Scientist: What surface does the binder cover on this target, an integral membrane protein from Hyphomicrobiales?

Colleague: It lies across several strands, their neighbouring loops and a short helix, a mix of hydrophobic and charged patches. The structures and outcomes here are all computed, and none is measured.

Scientist: The target sequence is: MLRSNSRFSKMLRRASHAKRRGAFLLAAATGLGGAVLAPTPAFADFRVCNSTQNLVGVAIGYRTASGWVSEGWWRIEKSSCKTLIEGPLESRYYYLYAEDAASGGRWEGKVQMCVALTEFKIAGTNDCFARGFQRAGFQEYDTREQENWMVDLTDGPADNDTLTNSDASQ

The starting binder is: MKIKFGDFEIDFDIEKTKENGFGAKTINLIDEDGNRVRIQLRFWESDDGDVYVYVYVSRPKDEDDEDDYESYVEYIKL

Computed backbone of the complex, before any changes:
């Protein structure tokens, strides 16, 4: 059985689902004495927030008419957010991969896509290594056709291990 | 600057790399058995001025399968 130090993915605590709240400002404002009819969020976008203590690099994957695309890096400082996709979301499913720059921990999933050493936008998911890229496992997010979506990266990955084999690197 | 990991030592100019906006270096080698080895370094800098070095070493395990490779990863804070 595999007993190496490699980690597949550590999502110790998934960020809460970035649910479309009917009221971005909360539908039921208790203690304020009344229902606040909050407008829908003004922005249609896909945002990622880093609620950890370290710099995080994020990549996003999505399907287009021309095939799969993976794109990165958004470097997100601790306690900050970035918009990865501006405007109405054109796909239902989006795929995220993230890594903690300090520890090497990862937010990942089972969908294999290509990433690159520096900023990138890659067409297709085949032959990553042969094309000079790396392979990473992306986590699928079903936006359920919401106009905006937010992912909160919390409790940074617990993976402090140095990757040892191909299994660890994906 | 010089960074050591395993049997490898790499020397590069971090300030010049940061000015060019790439923050990366790639080295291609042939090991003793004739296998291709690729060493890649990536540099990320935080707003606090910390610099993080990602070291990725990869080699193919099977020439007939372009995605069958092994790798070694190291994270270094400067």
């Amino acid at each position: 059985m595999l007993r190496s130090n490699s980690r597949f993915s550590k999502m110790l605590r998934r960020a809460s689902h970035a649910k479309r709240r009917g009221a971005f400002l909360l539908a039921a404002a208790t203690g304020l004495g009344g229902a606040v009819l909050a407008p829908t969020p003004a922005f249609a976008d896909f945002r990622v927030c880093n609620s950890t203590q370290n710099l995080v690099g994020v990549a996003i994957g999505y399907r287009t008419a021309s095939g799969w695309v993976s794109e990165g890096w958004w470097r997100i400082e601790k306690s900050s957010c970035k918009t990865l996709i501006e405007g109405p979301l054109e796909s239902r499913y989006y795929y995220l991969y993230a890594e903690d720059a300090a520890s090497g921990g990862r937010w990942e999933g089972k969908v294999q896509m290509c990433v690159a050493l520096t900023e990138f936008k890659i067409a297709g998911t085949n032959d990553c290594f042969a094309r000079g890229f790396q392979r990473a496992g992306f986590q699928e997010y079903d936006t359920r056709e919401q106009e905006n979506w937010m992912v909160d990266l919390t409790d940074g990955p617990a993976d402090n291990d140095t990757l040892t084999n191909s299994d660890a690197s994906q | 600057m010089k960074i050591k990991f395993g049997d490898f030592e790499i020397d590069f100019d971090i300030e010049k790399t940061k000015e060019n906006g790439f923050g990366a270096k790639t080295i291609n080698l042939i090991d003793e058995d004739g296998n291709r080895v690729r060493i890649q370094l990536r540099f990320w800098e935080s707003d606090d001025g910390d610099v993080y070095v990602y070291v990725y070493v990869s080699r193919p395990k099977d020439e007939d399968d372009e995605d069958d490779y092994e790798s070694y990863v190291e994270y270094i804070k400067l």

What happens with F to Y at position 22, Y to Q at 56 and E to H at 74?

Colleague: The design comes out level with the start in the prediction. Binder Q56 still lies against target Q134 and adds a hydrogen bond to it, while binder Y54 loses its own, perhaps an even trade. Positions 22 and 74 have no lasting contact. The start remains the incumbent, our best so far.

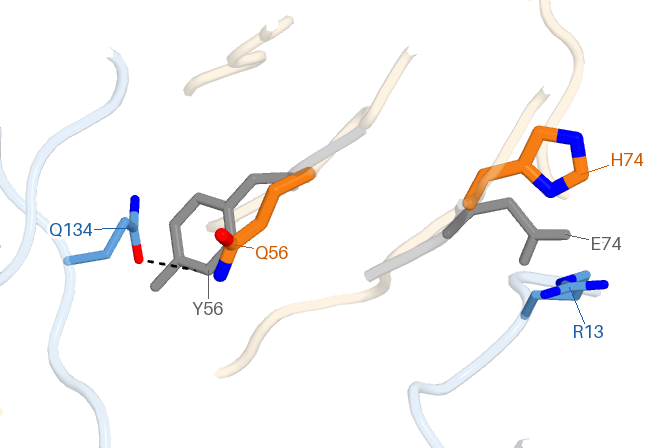
Y to Q at 56 and E to H at 74 with target R13 and Q134, old side chains in gray, new in orange and target residues in blue. Here and below, any dashes link polar atoms that lie close in one sampled model; the discussion ignores those that don't recur across predictions.

Scientist: And R to Q at position 42, with Y to E at 72?

Colleague: That comes out far behind in the prediction. Binder R42, on the fourth strand, forms a salt bridge with target E99 and rests on L117. Neutral glutamine keeps only the L117 contact. Position 72 touches nothing steadily, so the lost charge pair is the likelier cause, though it isn't isolated.

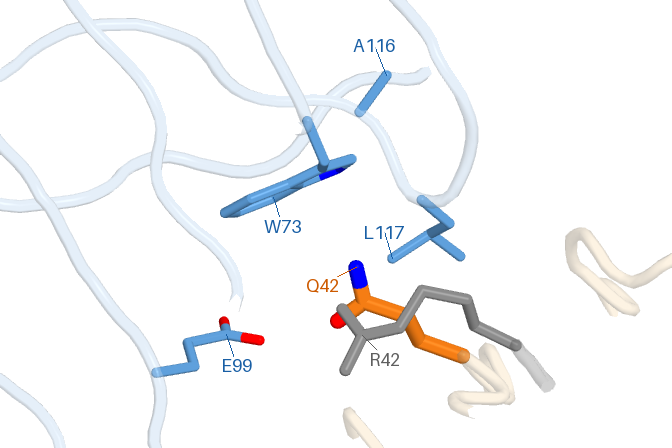
R to Q at 42 with target W73, E99, A116 and L117.

Scientist: How about D to L at position 47, E to Q at 70 and Y to W at 72?

Colleague: The prediction has it level, so the incumbent stays. Leucine in the binder's loop removes a like charge beside target E77 and keeps the backbone hydrogen bond, with no net benefit. The other two positions stay clear of the target.

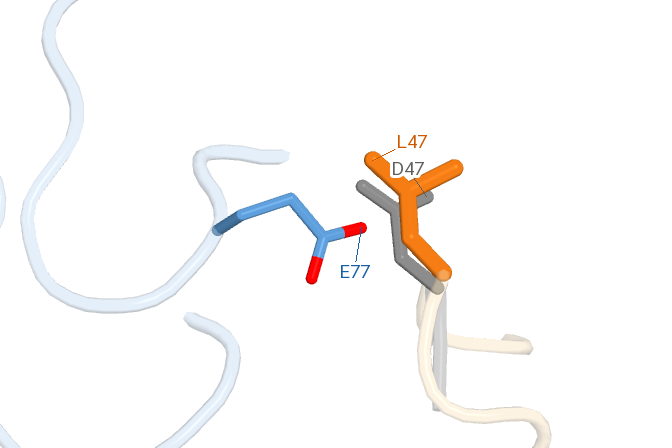
D to L at 47 with target E77.

Scientist: What about R to K at position 42, E to V at 66 and Y to F at 69?

Colleague: It falls behind in the prediction. Binder K42 preserves the E99 bridge, and V66 still meets target A130. F69 lies against the target but, lacking a hydroxyl, loses the hydrogen bond to R135's backbone. That may matter, or lysine may imitate arginine poorly.

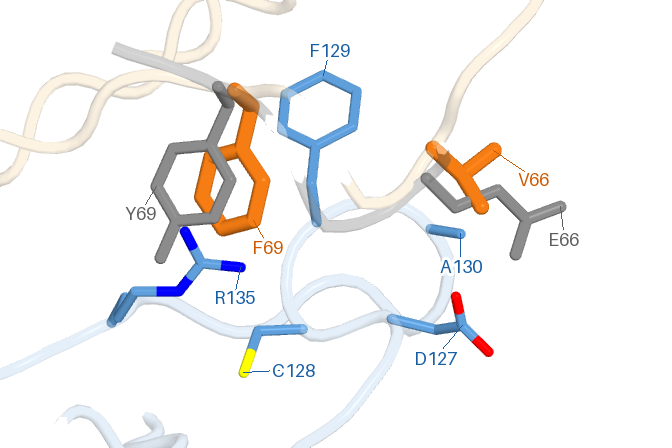
Y to F at 69 and E to V at 66 with target D127, C128, F129, A130 and R135.

Scientist: What does K to L at position 61 do?

Colleague: It comes out about even in the prediction and isn't kept. The binder shifts, but neither side chain at this loop position holds on to the target.

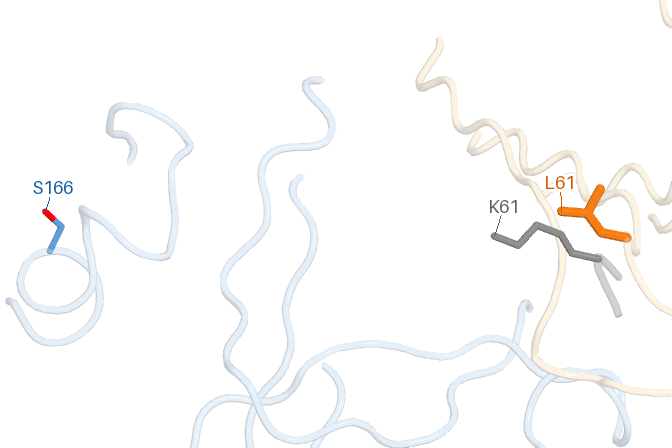
K to L at 61 with target S166.

Scientist: And K to R at position 61?

Colleague: The prediction again shows a tie. Arginine finds no steady partner either, so charge here seems unimportant.

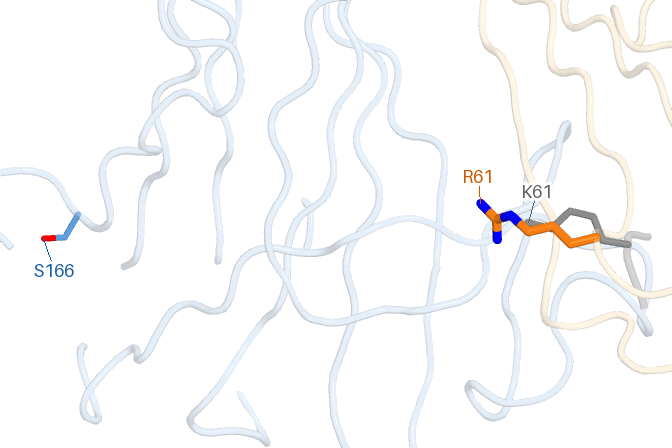
K to R at 61 with target S166.

Scientist: How do Y to K at position 54, D to E at 67 and Y to E at 72 fare?

Colleague: They come out ahead in the prediction, making a new incumbent. Binder K54 gives up tyrosine's contacts with target L117 and Q134 for a second salt bridge to E99. E67, one carbon longer than aspartate, bridges to target R135 and hydrogen-bonds to the backbone of C128, F129 and A130. E72 makes no stable contact. Either new charge pair could explain the gain.

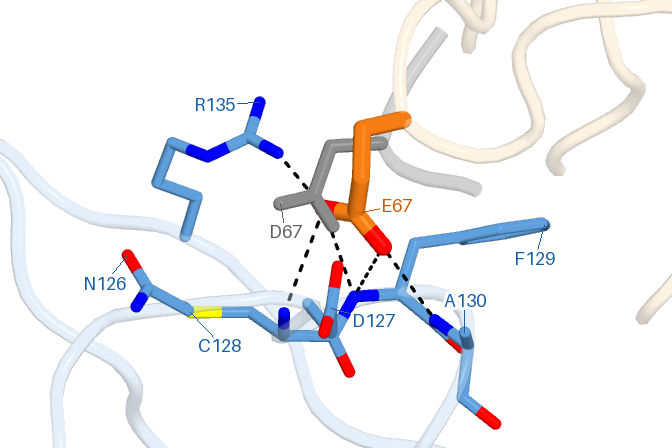
D to E at 67 with target N126 through A130 and R135.

Scientist: What of E to L at position 45 and V to E at 73?

Colleague: The prediction puts this design ahead, and both swaps carry forward. Binder position 45 bonds to target R75 through its backbone, which leucine does equally well. On the sixth strand, E73 gains a salt bridge to target R106 where valine had no partner. Binder Y69 also picks up a hydrogen bond to Q134. The bridge is a plausible cause, though the swaps come together.

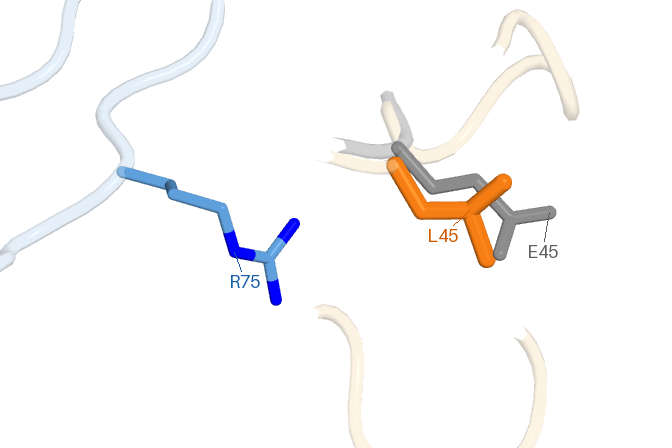
E to L at 45 with target R75.

Scientist: And Y to V at position 52, Y to L at 56 and Y to K at 69?

Colleague: Far behind in the prediction, with no reliable placement of the binder. In the incumbent, Y52 covers target L55, A101 and A102, Y56 covers L117 and Q134, and Y69 lies on F129 and R135. Losing three broad rings probably removes too much fitted surface, but no single swap can be blamed.

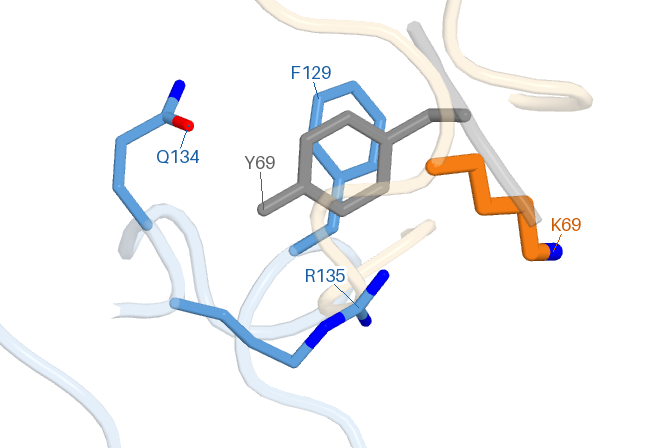
Y to K at 69, laid onto the earlier pose, with target F129, Q134 and R135.

Scientist: What happens with F to M at position 22?

Colleague: Methionine comes out ahead in the prediction and joins the incumbent. On the binder's third strand, phenylalanine reaches only target T118, whereas M22 also meets W73, R75 and E119. Its flexible chain presumably fits better than a rigid ring. The binder shifts too, with G21 gaining a backbone hydrogen bond to target R75 and V57 meeting M11.

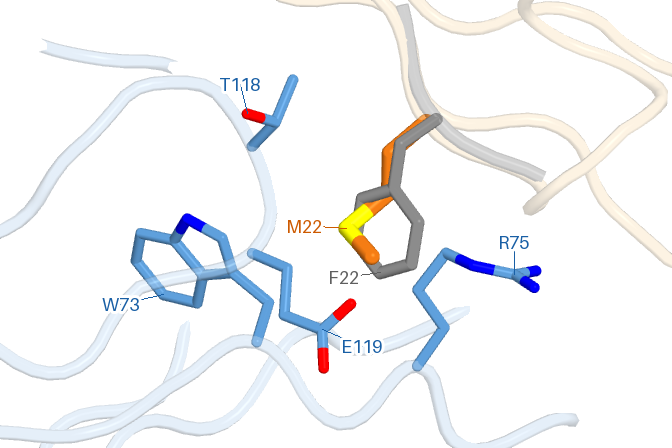
F to M at 22 with target W73, R75, T118 and E119.

Scientist: How about M to F at position 22, R to K at 59 and E to T at 73?

Colleague: This one lands behind in the prediction. Binder F22 loses target W73 and R75, K59 drops arginine's contact with M11, and T73 forms no bridge to R106. The pose moves, and each loss could contribute.

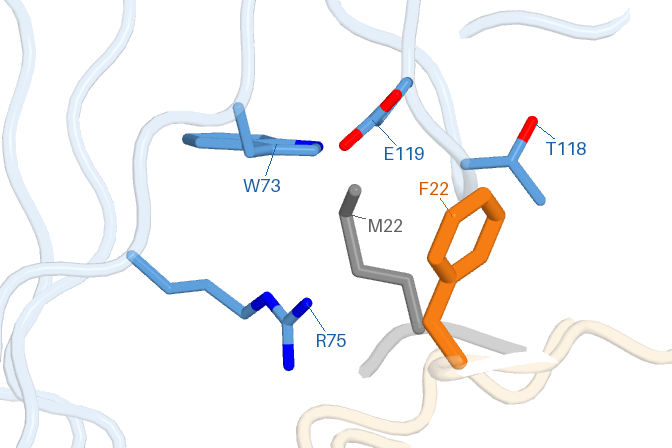
M to F at 22 with target W73, R75, T118 and E119.

Scientist: And D to E at position 47?

Colleague: Level in the prediction, leaving the incumbent in place. The backbone bond to target E77 persists, as does the like charge. That bond survives with aspartate, leucine and glutamate, suggesting the side chain matters little.

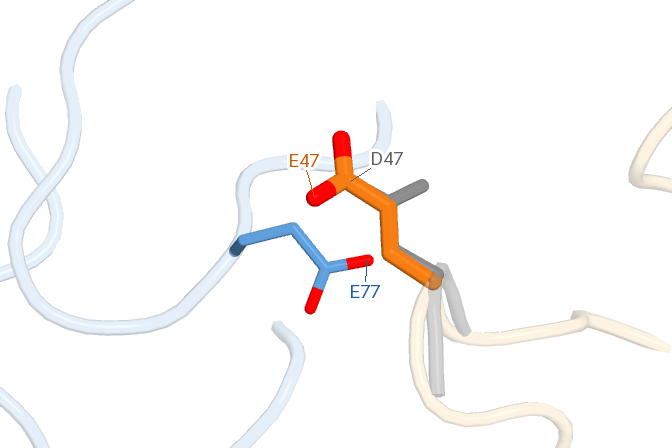
D to E at 47 with target E77.

Scientist: What does R to Q at position 42 do alone?

Colleague: It comes out behind in the prediction. Binder Q42 gains a hydrogen bond to target L117's backbone but loses the E99 bridge. So arginine seems useful even with binder K54 available to pair with E99.

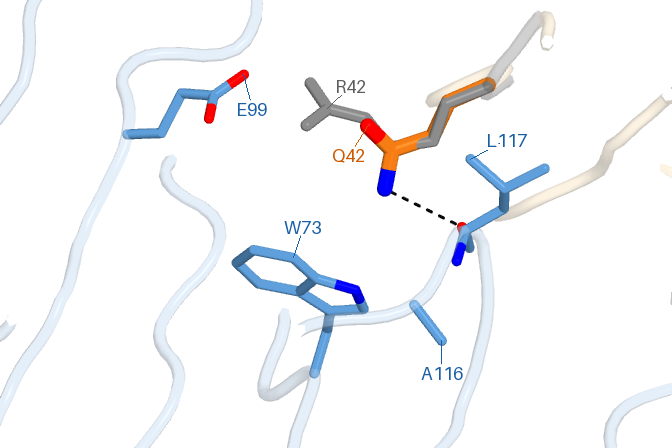
R to Q at 42 with target W73, E99, A116 and L117.

Scientist: And G to A at position 21?

Colleague: The prediction places it behind. Alanine touches target R75, but the backbone hydrogen bond disappears. Glycine may let this binder loop adopt a shape that a methyl group hinders.

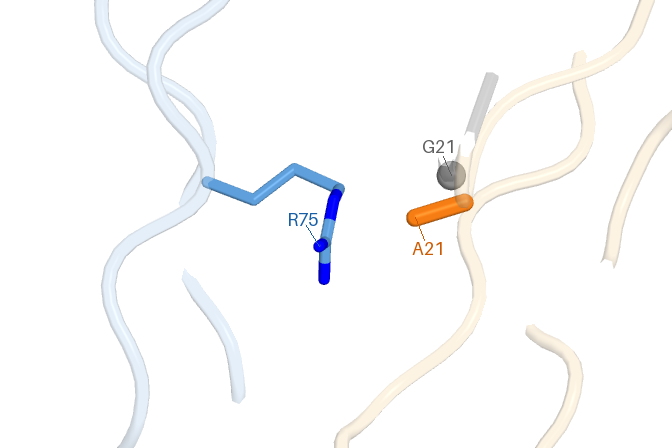
G to A at 21 with target R75.

Scientist: What about V to A at position 55?

Colleague: Alanine comes out behind in the prediction. Binder V55, on the fifth strand, sits against F8 in a target helix, and the smaller side chain loses that hydrophobic contact, a likely cost.

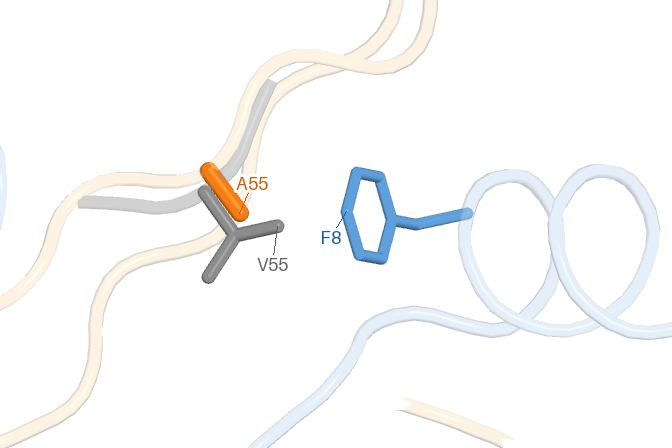
V to A at 55 with target F8.

Scientist: How do Q to F at position 40, V to I at 55 and Y to N at 56 fare?

Colleague: Together they fall behind in the prediction. Binder F40 adds contact with target F129 but loses glutamine's hydrogen bonds to Q134 and the G132 backbone. N56 leaves L117 and only grazes Q134. I55 loses F8 despite being larger, so bulk alone doesn't secure that contact. The pose shifts, and the blame can't be divided.

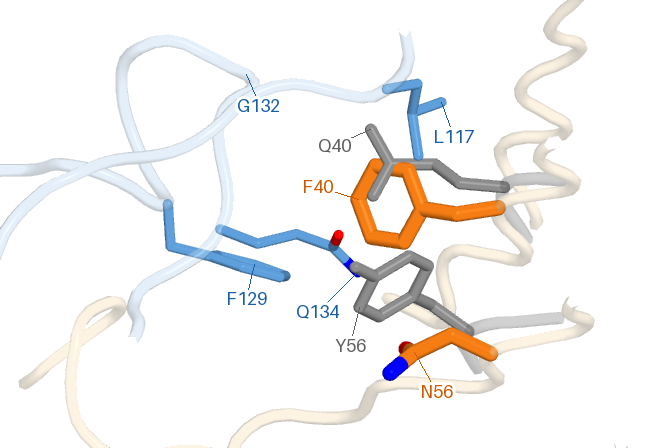
Q to F at 40 and Y to N at 56 with target L117, F129, G132 and Q134.

Scientist: And E to L at position 73?

Colleague: It comes out far behind in the prediction. Leucine loses the bridge to target R106 and merely brushes N5. The binder moves, and its M22 and Y52 lose contacts too. This lone swap suggests the glutamate helps hold the whole arrangement.

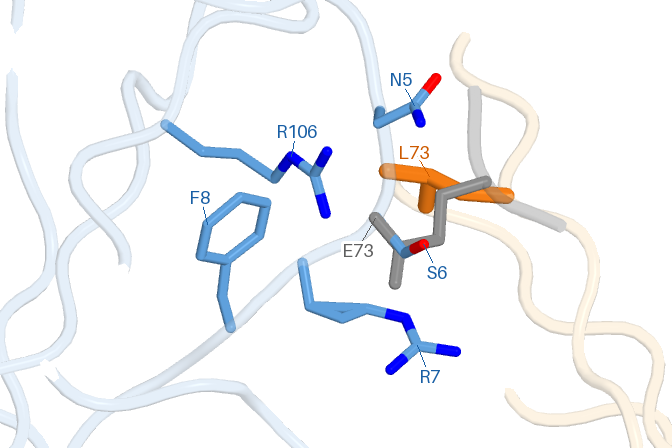
E to L at 73 with target N5 through F8 and R106.

Scientist: Which design is best overall?

Colleague: The one carrying M22, L45, K54, E67, E72 and E73. It comes out far ahead of the start in the prediction, with a confidently modelled interface.

Its sequence is: MKIKFGDFEIDFDIEKTKENGMGAKTINLIDEDGNRVRIQLRFWLSDDGDVYVKVYVSRPKDEDDEEDYESEEEYIKL

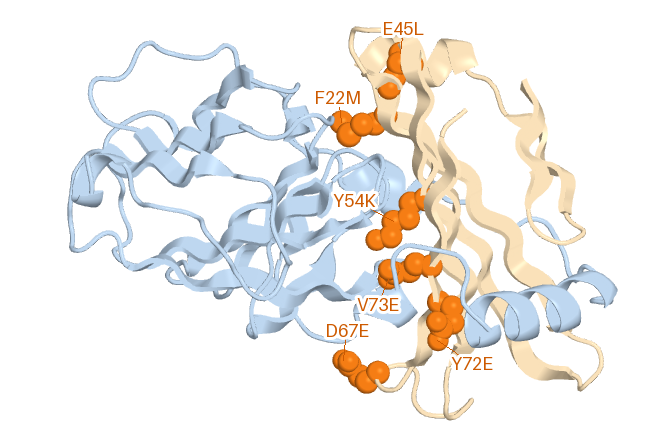
The final complex, target pale blue and binder pale orange, with side chains changed from the start as orange spheres.

Scientist: So what does this target want from a binder?

Colleague: The predictions favor complementary charges, most clearly binder R42 against target E99 and E73 against R106. K54 facing E99 and E67 facing R135 fit that pattern, though their gain is shared. They also favor flexible methionine at binder position 22, glycine at 21 and valine at 55 against target F8. With less certainty, they favor keeping Q40 for its hydrogen bonds and tyrosines at 52, 56 and 69 for broad contact. Binder positions 47 and 61 look tolerant. Avoid neutralizing 42 or 73, enlarging 21, shrinking 55 or removing those three tyrosines together.